# A nanobody at the tryptophan of a TrkA domain

The residue to keep your eye on is a tryptophan. It sat on a helix of our target, the RCK C-terminal domain of the Trk system potassium uptake protein TrkA homolog from *Archaeoglobus fulgidus*, with isoleucines and glutamates nearby. Every complex you will meet was a computer model, and every outcome a prediction drawn from such models.

Here is the target: MRIETLAEIEGTAVVEVVVRNTRLVGKALKDLPLPKDAIIGAIVRGNECLIPRGDTTIEYEDRLLVFAKWDEIEKIEEIFR

And here is the starting nanobody: QVQLVESGGGLVQAGDSLRLSCAASGRTFSVFAYGWFRQALGKEREFVAVIRAIGGSTYYTDSVKGRFTISRDNAKNTVYLQMNSLKPEDTAVYYCARPKGGSPLSDYSISAVDYWGQGTQVTVSS

Predicted structure:
């Protein structure tokens, strides 16, 4: 399972998605092709939880905690698969 | 585009059991709630049951409580409706549905549904 819902806040999903798209590995969060109102709030990497900034880079199999609108969830899954 | 395909409908006698299945396409099945609605001839489509993604919480319309059980298998992208102690008034076309994200469990109307299946007929004879 590469994406799952962790929480719901009115109109917004909090999902955890696994980075499997090797073309995105090493890109900074600010450079990812995310929907404009989607936010990555945390990265779970191994046993550590990172609170990222725009220049934080992603790695293969990172688990990203993403805040997004429900109608953007399919796009987010596609981006990181 | 998510596609929902129901199966398992048929003709049964009152008191019998029947299990409906709904296969969902796509890679985000585990993220969303899924439910069942039904439409009897000459009536409005009505809510039957829903199962959430988080925690697997379920909610049922009053007329099916204790008789119907909704479940899901995320590995198979499939939602089930186990229908026990069937009555003639359960006769309807049963539709699988994906409700809008964030919808309350207790307030599922037709307008709160993003995607519908094509339906499967269940007929319960006395």
């Amino acid at each position: 399972m590469r994406i799952e819902t962790l929480a719901e806040i009115e109109g917004t999903a909090v999902v955890e998605v696994v980075v499997r798209n090797t073309r995105l590995v090493g890109k900074a969060l600010k450079d990812l092709p995310l929907p404009k109102d989607a936010i990555i709030g945390a990265i779970v990497r191994g046993n550590e939880c990172l609170i990222p900034r725009g220049d934080t880079t992603i790695e293969y199999e990172d688990r990203l905690l993403v805040f997004a609108k429900w109608d953007e969830i399919e796009k987010i899954e596609e981006i990181f698969r | 585009q998510v596609q929902l395909v129901e199966s398992g409908g048929g003709l049964v006698q009152a008191g019998d059991s029947l299990r409906l299945s709904c296969a969902a396409s796509g890679r985000t099945f585990s993220v969303f709630a899924y439910g069942w609605f039904r439409q009897a001839l000459g009536k409005e489509r009505e809510f039957v049951a829903v199962i959430r993604a988080i925690g697997g919480s379920t909610y049922y319309t009053d007329s099916v409580k204790g008789r119907f059980t909704i479940s899901r298998d995320n590995a198979k992208n499939t939602v089930y409706l186990q229908m026990n102690s069937l009555k003639p008034e359960d006769t309807a076309v049963y539709y699988c549905a994906r409700p809008k994200g964030g919808s309350p469990l207790s307030d599922y109307s037709i307008s709160a549904v993003d995607y519908w299946g094509q339906g499967t007929q269940v007929t319960v004879s006395s």

Numbering runs sequentially along each chain, without an antibody scheme. The tryptophan was the target's Trp70, followed on the helical side of the site by Ile73, Glu74 and Glu77. Beside them lay a strand running from Ile3 to Glu8.

The nanobody approached mainly through CDR1, residues 27 to 32. From CDR2, Ile54 lay along the strand and Arg52 formed a salt bridge with the target's Glu8, while Arg98 in CDR3 formed one with the target's Glu74. Each candidate was made from the current lead, initially this starting design, and compared with it.

## CDR1, between strand and helix

We begin with V31I, which scored below the current lead. Val31 had nestled among the target's Ile3, Glu4, Trp70 and Ile73, its backbone hydrogen-bonded to Thr5. Isoleucine adds just one carbon, yet the candidate had no reliable pose, suggesting little spare room here.

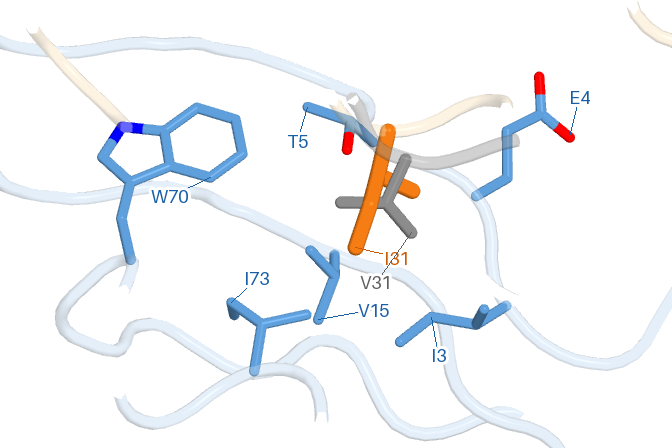
V31I, with the old side chain in gray, the new one in orange, and target residues including Ile3, Trp70 and Ile73 in blue. In every panel, a dashed line is a polar contact in that particular model; the text counts only contacts that most of the models share.

The pair T28Y and S30Y also scored below the lead. Thr28 had rested on the target's helix and hydrogen-bonded to Glu74, while Ser30 had touched the target's Met1 and bonded to the backbone of Ile3. The model could not place this candidate with confidence. Perhaps the rings held those small hydroxyl groups' places poorly, though either could have been responsible.

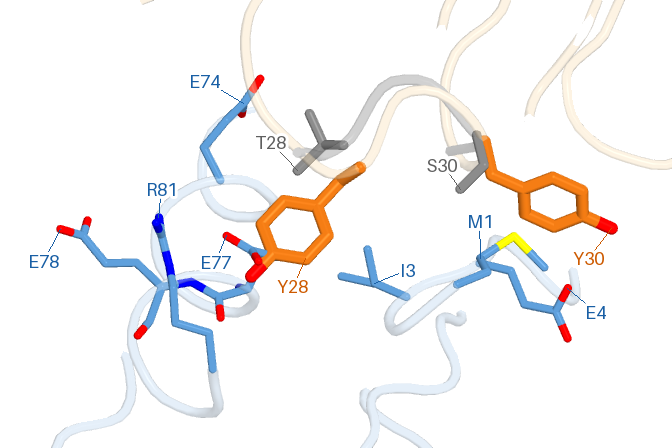
T28Y and S30Y laid onto the earlier pose, with the target's Met1, Ile3, Glu74 and Glu77.

Combining S30E, V31P and F32Y gave a score below the lead too. Phe32 had packed against the target's Trp70, Ile73 and Glu74, and no convincing arrangement replaced that one. Proline lacks a backbone NH and constrains a loop, so it was a plausible culprit, but it came with a new charge and a new hydroxyl.

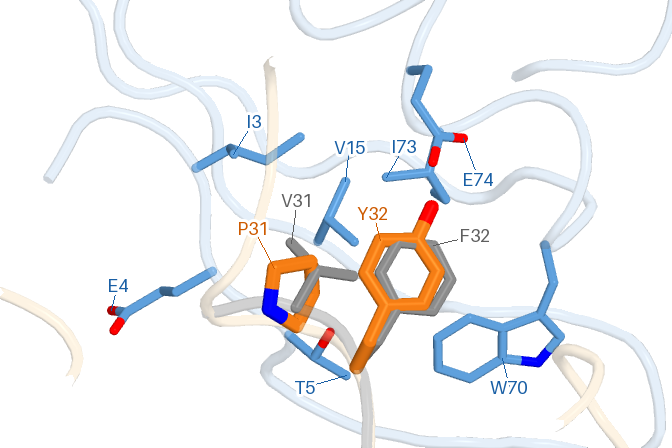
V31P and F32Y laid onto the earlier pose, with the target's Thr5, Trp70 and Ile73.

## CDR3 and the edges of the site

R27Y with G102L scored below the lead. Arg27 had lain against the target's Glu77 and Arg81, and Gly102 had only grazed its Glu8 and Trp70. The new pose was uncertain, and the two mutations could not be judged separately.

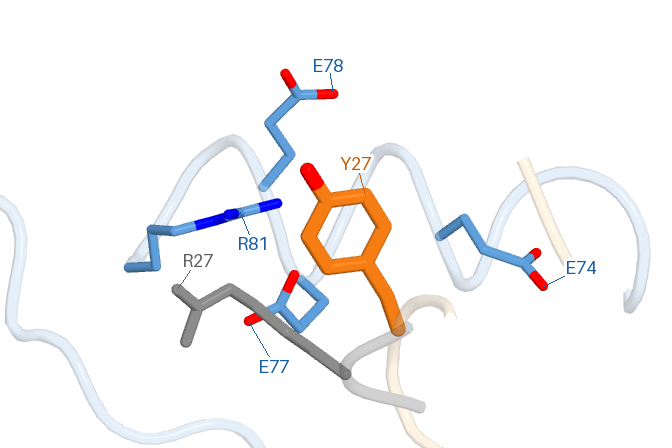
R27Y laid onto the earlier pose, with the target's Glu77 and Arg81.

On its own, G101R came in below the lead. Gly101 had just brushed the target's Trp70. Arginine can stack on a tryptophan, but no dependable complex emerged, possibly because the loop could not accommodate so long a side chain.

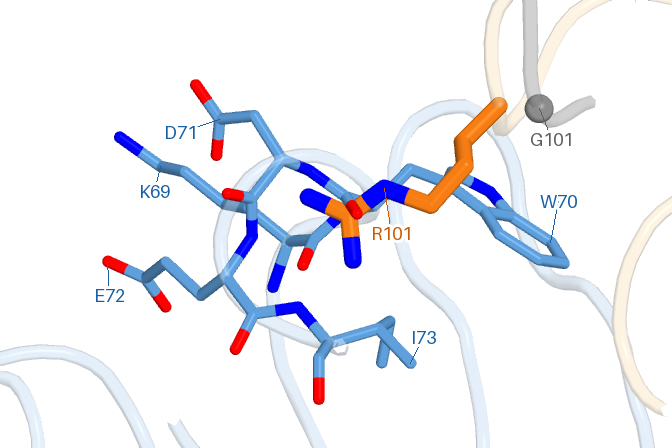
G101R laid onto the earlier pose, with the target's Lys69, Trp70 and Asp71.

Next door, G102Y likewise scored below the lead. The glycine's light touch on the target's Glu8 and Trp70 might have looked like a gap waiting to be filled. The tyrosine left the docking unresolved, hinting that any gap was smaller than a ring.

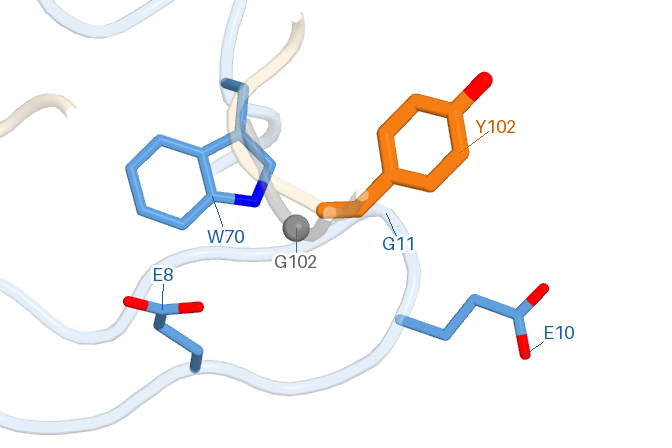
G102Y, with the target's Glu8, Glu10, Gly11 and Trp70.

The triple mutation R27N, V31K and G101M scored below the lead as well, with no trustworthy pose. Lysine would have brought a charge into Val31's largely hydrophobic niche, and methionine added bulk by the target's Trp70. Either could have mattered, as could the shorter side chain at 27.

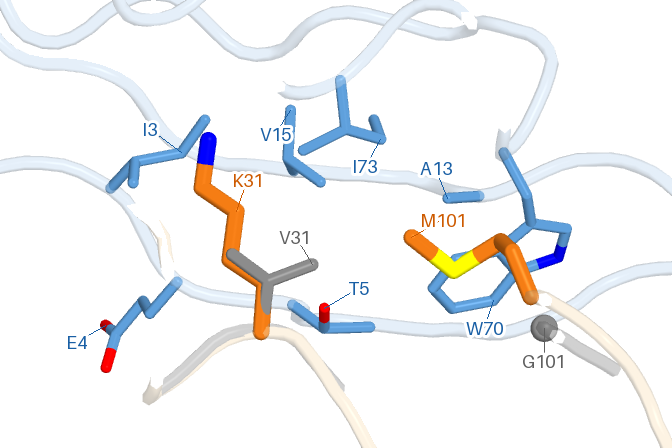
V31K and G101M laid onto the earlier pose, with the target's Ile3, Trp70 and Ile73.

R27Y together with S30N scored above the lead and took its place. Tyr27 kept the packing on the target's Glu77 and Arg81 without putting a positive charge next to that arginine. Asn30 preserved the contact with the target's Met1 and the hydrogen bond to the Ile3 backbone, and also reached Glu4. Both less repulsion and more contact could have helped. This result also cast suspicion on the leucine in the earlier R27Y candidate.

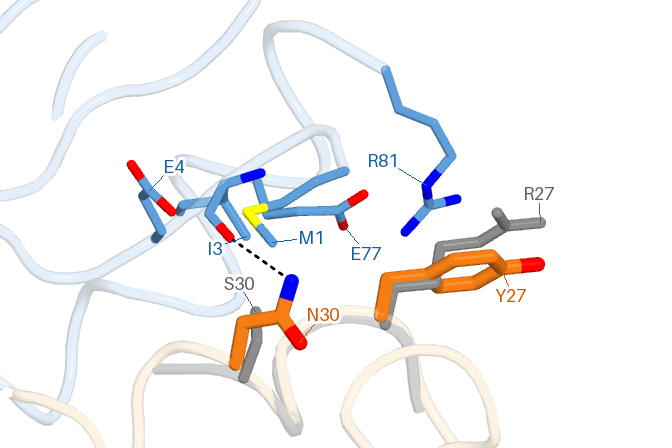
R27Y and S30N, with the target's Met1, Ile3, Glu4, Glu77 and Arg81.

## The side chains around Trp70

F32N plus G102D scored far below the new lead, and the model found no secure placement. Asparagine removed the aromatic ring that had covered the target's Trp70 and Ile73, while aspartate put a negative charge near its Glu8. Both were plausible costs.

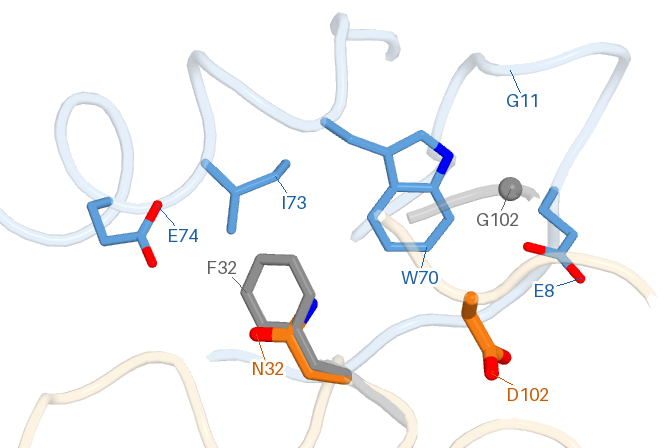
F32N and G102D laid onto the earlier pose, with the target's Glu8, Trp70 and Ile73.

Also far below the lead was the candidate carrying N30M, V31T and F32D. Its contacts could not be read with confidence. Methionine gave up a polar side chain beside the target's strand, and the other two mutations made the surface facing Trp70 and Ile73 more polar, which probably suited those hydrophobic residues poorly.

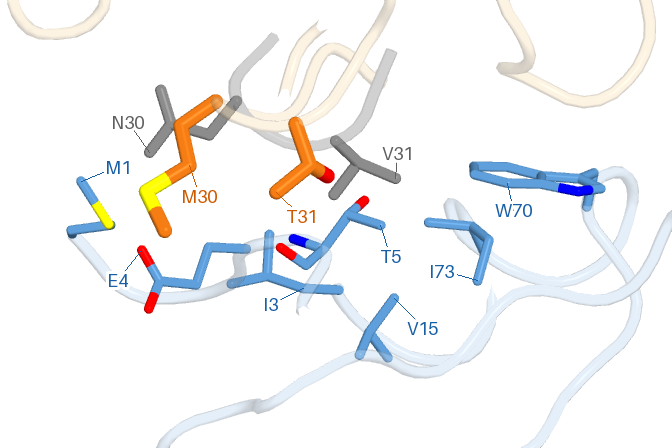
V31T and N30M laid onto the earlier pose, with the target's Met1, Ile3, Trp70 and Ile73.

G102R alone scored far below the lead. You might have expected arginine to pair with the target's Glu8, which the glycine had skimmed, but no stable picture of the complex appeared. Hydrophobic, aromatic, acidic and basic replacements at 102 had now all featured in lower-scoring candidates, so size seemed a likelier problem than charge.

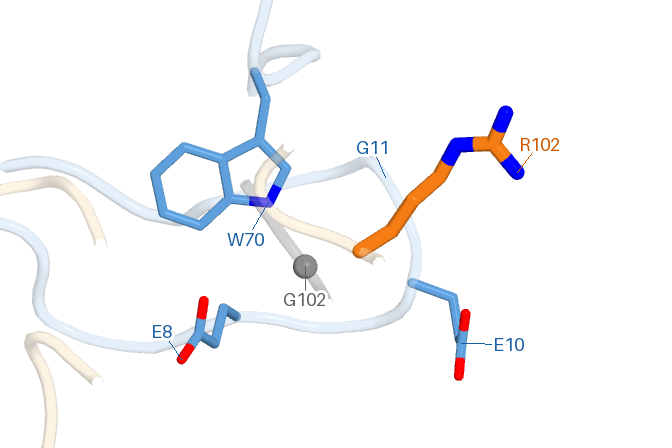
G102R, with the target's Glu8, Glu10, Gly11 and Trp70.

With N30D, F32L and R98D, the score fell far below the lead's and the pose was again in doubt. Reversing the charge at 98 removed the salt-bridge partner of the target's Glu74. Asp30 added an acid near its Glu4, and Leu32 offered Trp70 no ring. The individual costs remained unknown.

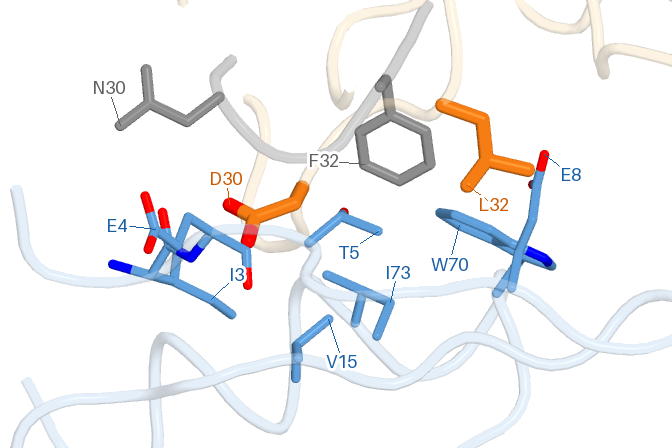
F32L and N30D laid onto the earlier pose, with the target's Glu4, Trp70 and Ile73.

## The three loops and the strand

I54V, G101S and G102A together scored above the lead, and all three were carried forward. Ser101 now packed on the target's Trp70, and Ala102 on both Thr5 and Trp70, where the glycines had made only glancing contact. Ile54 had been touching the target's Thr5 and Ala7; valine kept only Thr5. The salt bridge from Arg52 to the target's Glu8 was lost. My reading is that snug, small additions around the tryptophan outweighed those losses, although no mutation was isolated.

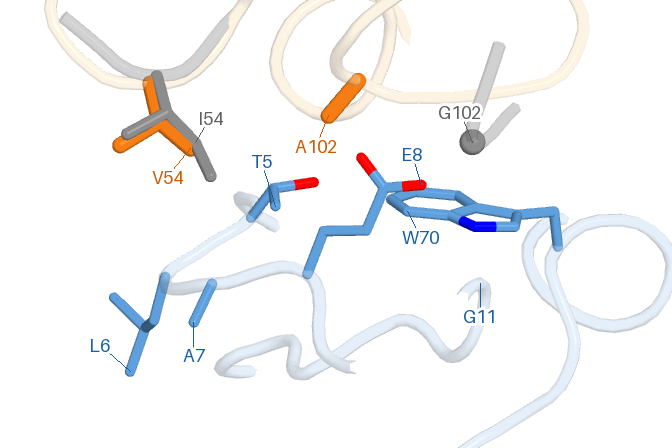
I54V and G102A, with the target's Thr5, Ala7, Glu8 and Trp70.

The candidate with T28G, V31I and A102G scored far below this lead and lacked a credible pose. The glycines removed the side chains that had bonded to the target's Glu74 and packed on its Thr5 and Trp70. Isoleucine at 31 had already lowered the score by itself, so the glycines could not take all the blame with any certainty.

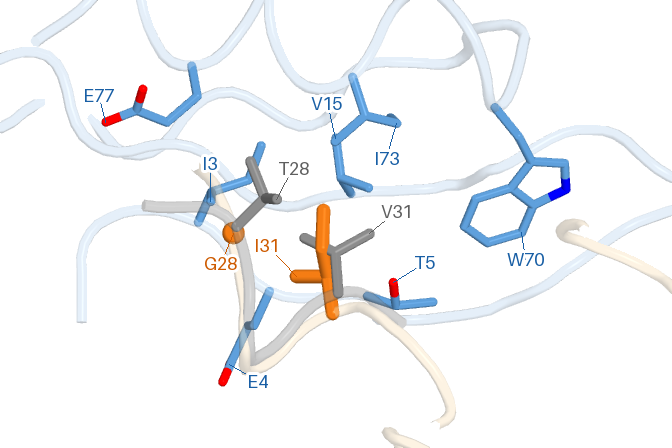
V31I and T28G laid onto the earlier pose, with the target's Ile3, Trp70, Ile73 and Glu77.

Y27R with V31I landed far below the lead too. It restored the positive charge by the target's Arg81 and again enlarged the side chain between strand and helix. Repulsion and crowding were both reasonable guesses, but the placement was too uncertain to confirm either.

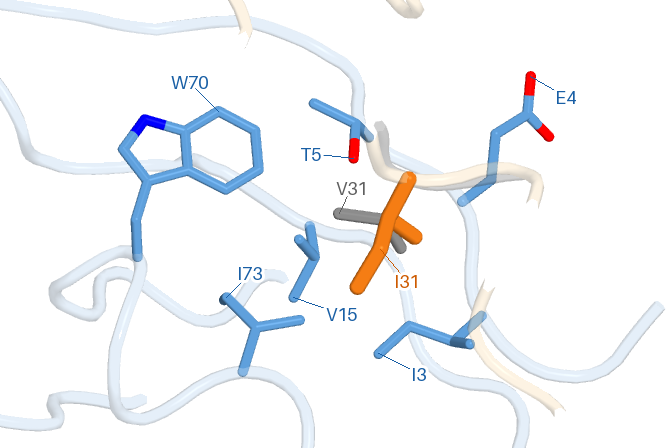
V31I, with the target's Ile3, Thr5, Val15, Trp70 and Ile73.

G26T scored above the lead and replaced it. Neither glycine nor threonine touched the target consistently, so contacts did not explain the gain. Threonine may have restricted the flexibility of CDR1, but that is conjecture.

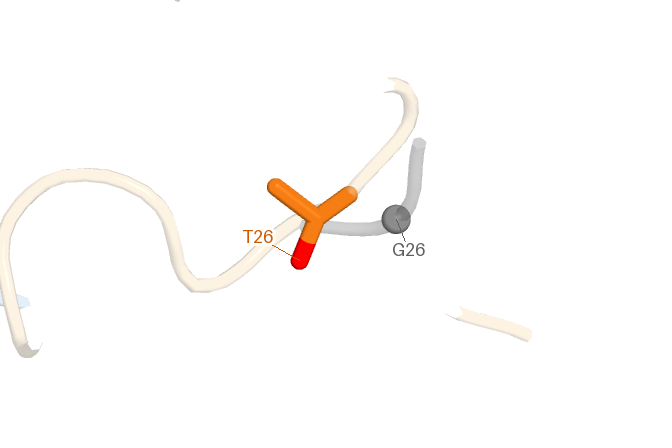
G26T, with no target residue close enough to be drawn.

## What this surface asks of a binder

That candidate was the best overall, carrying G26T, R27Y, S30N, I54V, G101S and G102A. It scored far above the start, with moderate confidence in its predicted interface.

Its sequence was: QVQLVESGGGLVQAGDSLRLSCAASTYTFNVFAYGWFRQALGKEREFVAVIRAVGGSTYYTDSVKGRFTISRDNAKNTVYLQMNSLKPEDTAVYYCARPKSASPLSDYSISAVDYWGQGTQVTVSS

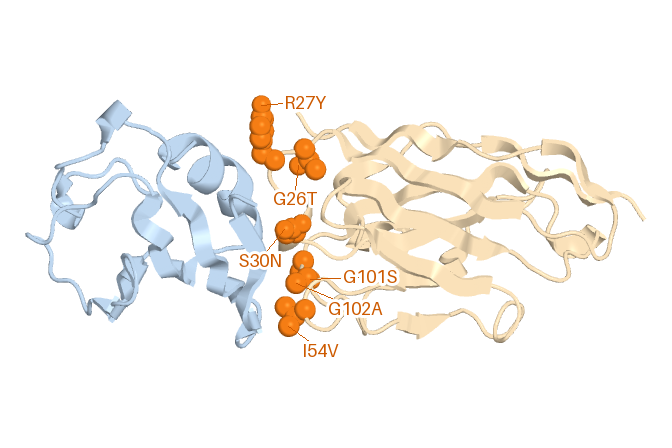
The whole final complex, with the target in pale blue, the nanobody in pale orange and the side chains that differ from the start as orange spheres.

The predictions favored a close hydrophobic fit around the target's Trp70 and Ile73, supplied by the nanobody's Val31 and Phe32, with small side chains, serine and alanine, at 101 and 102. Along the target's helix they favored keeping Thr28 and Arg98 as polar partners for Glu74, with an uncharged tyrosine at 27 against Glu77 and Arg81.

On the target's strand, the preferred design held Thr5 through the backbone of Val31 and the packing of Val54 and Ala102. Asn30 touched Glu4, though its hydrogen bond to Ile3 did not persist. Away from the contacts, threonine was favored over glycine at 26.

The clearest things to avoid, each tested alone, were isoleucine at 31 and large side chains at 101 or 102. More tentatively, since the mutations came in groups, the predictions argued against polar replacements at 31 and 32 and against acids facing the target's glutamates.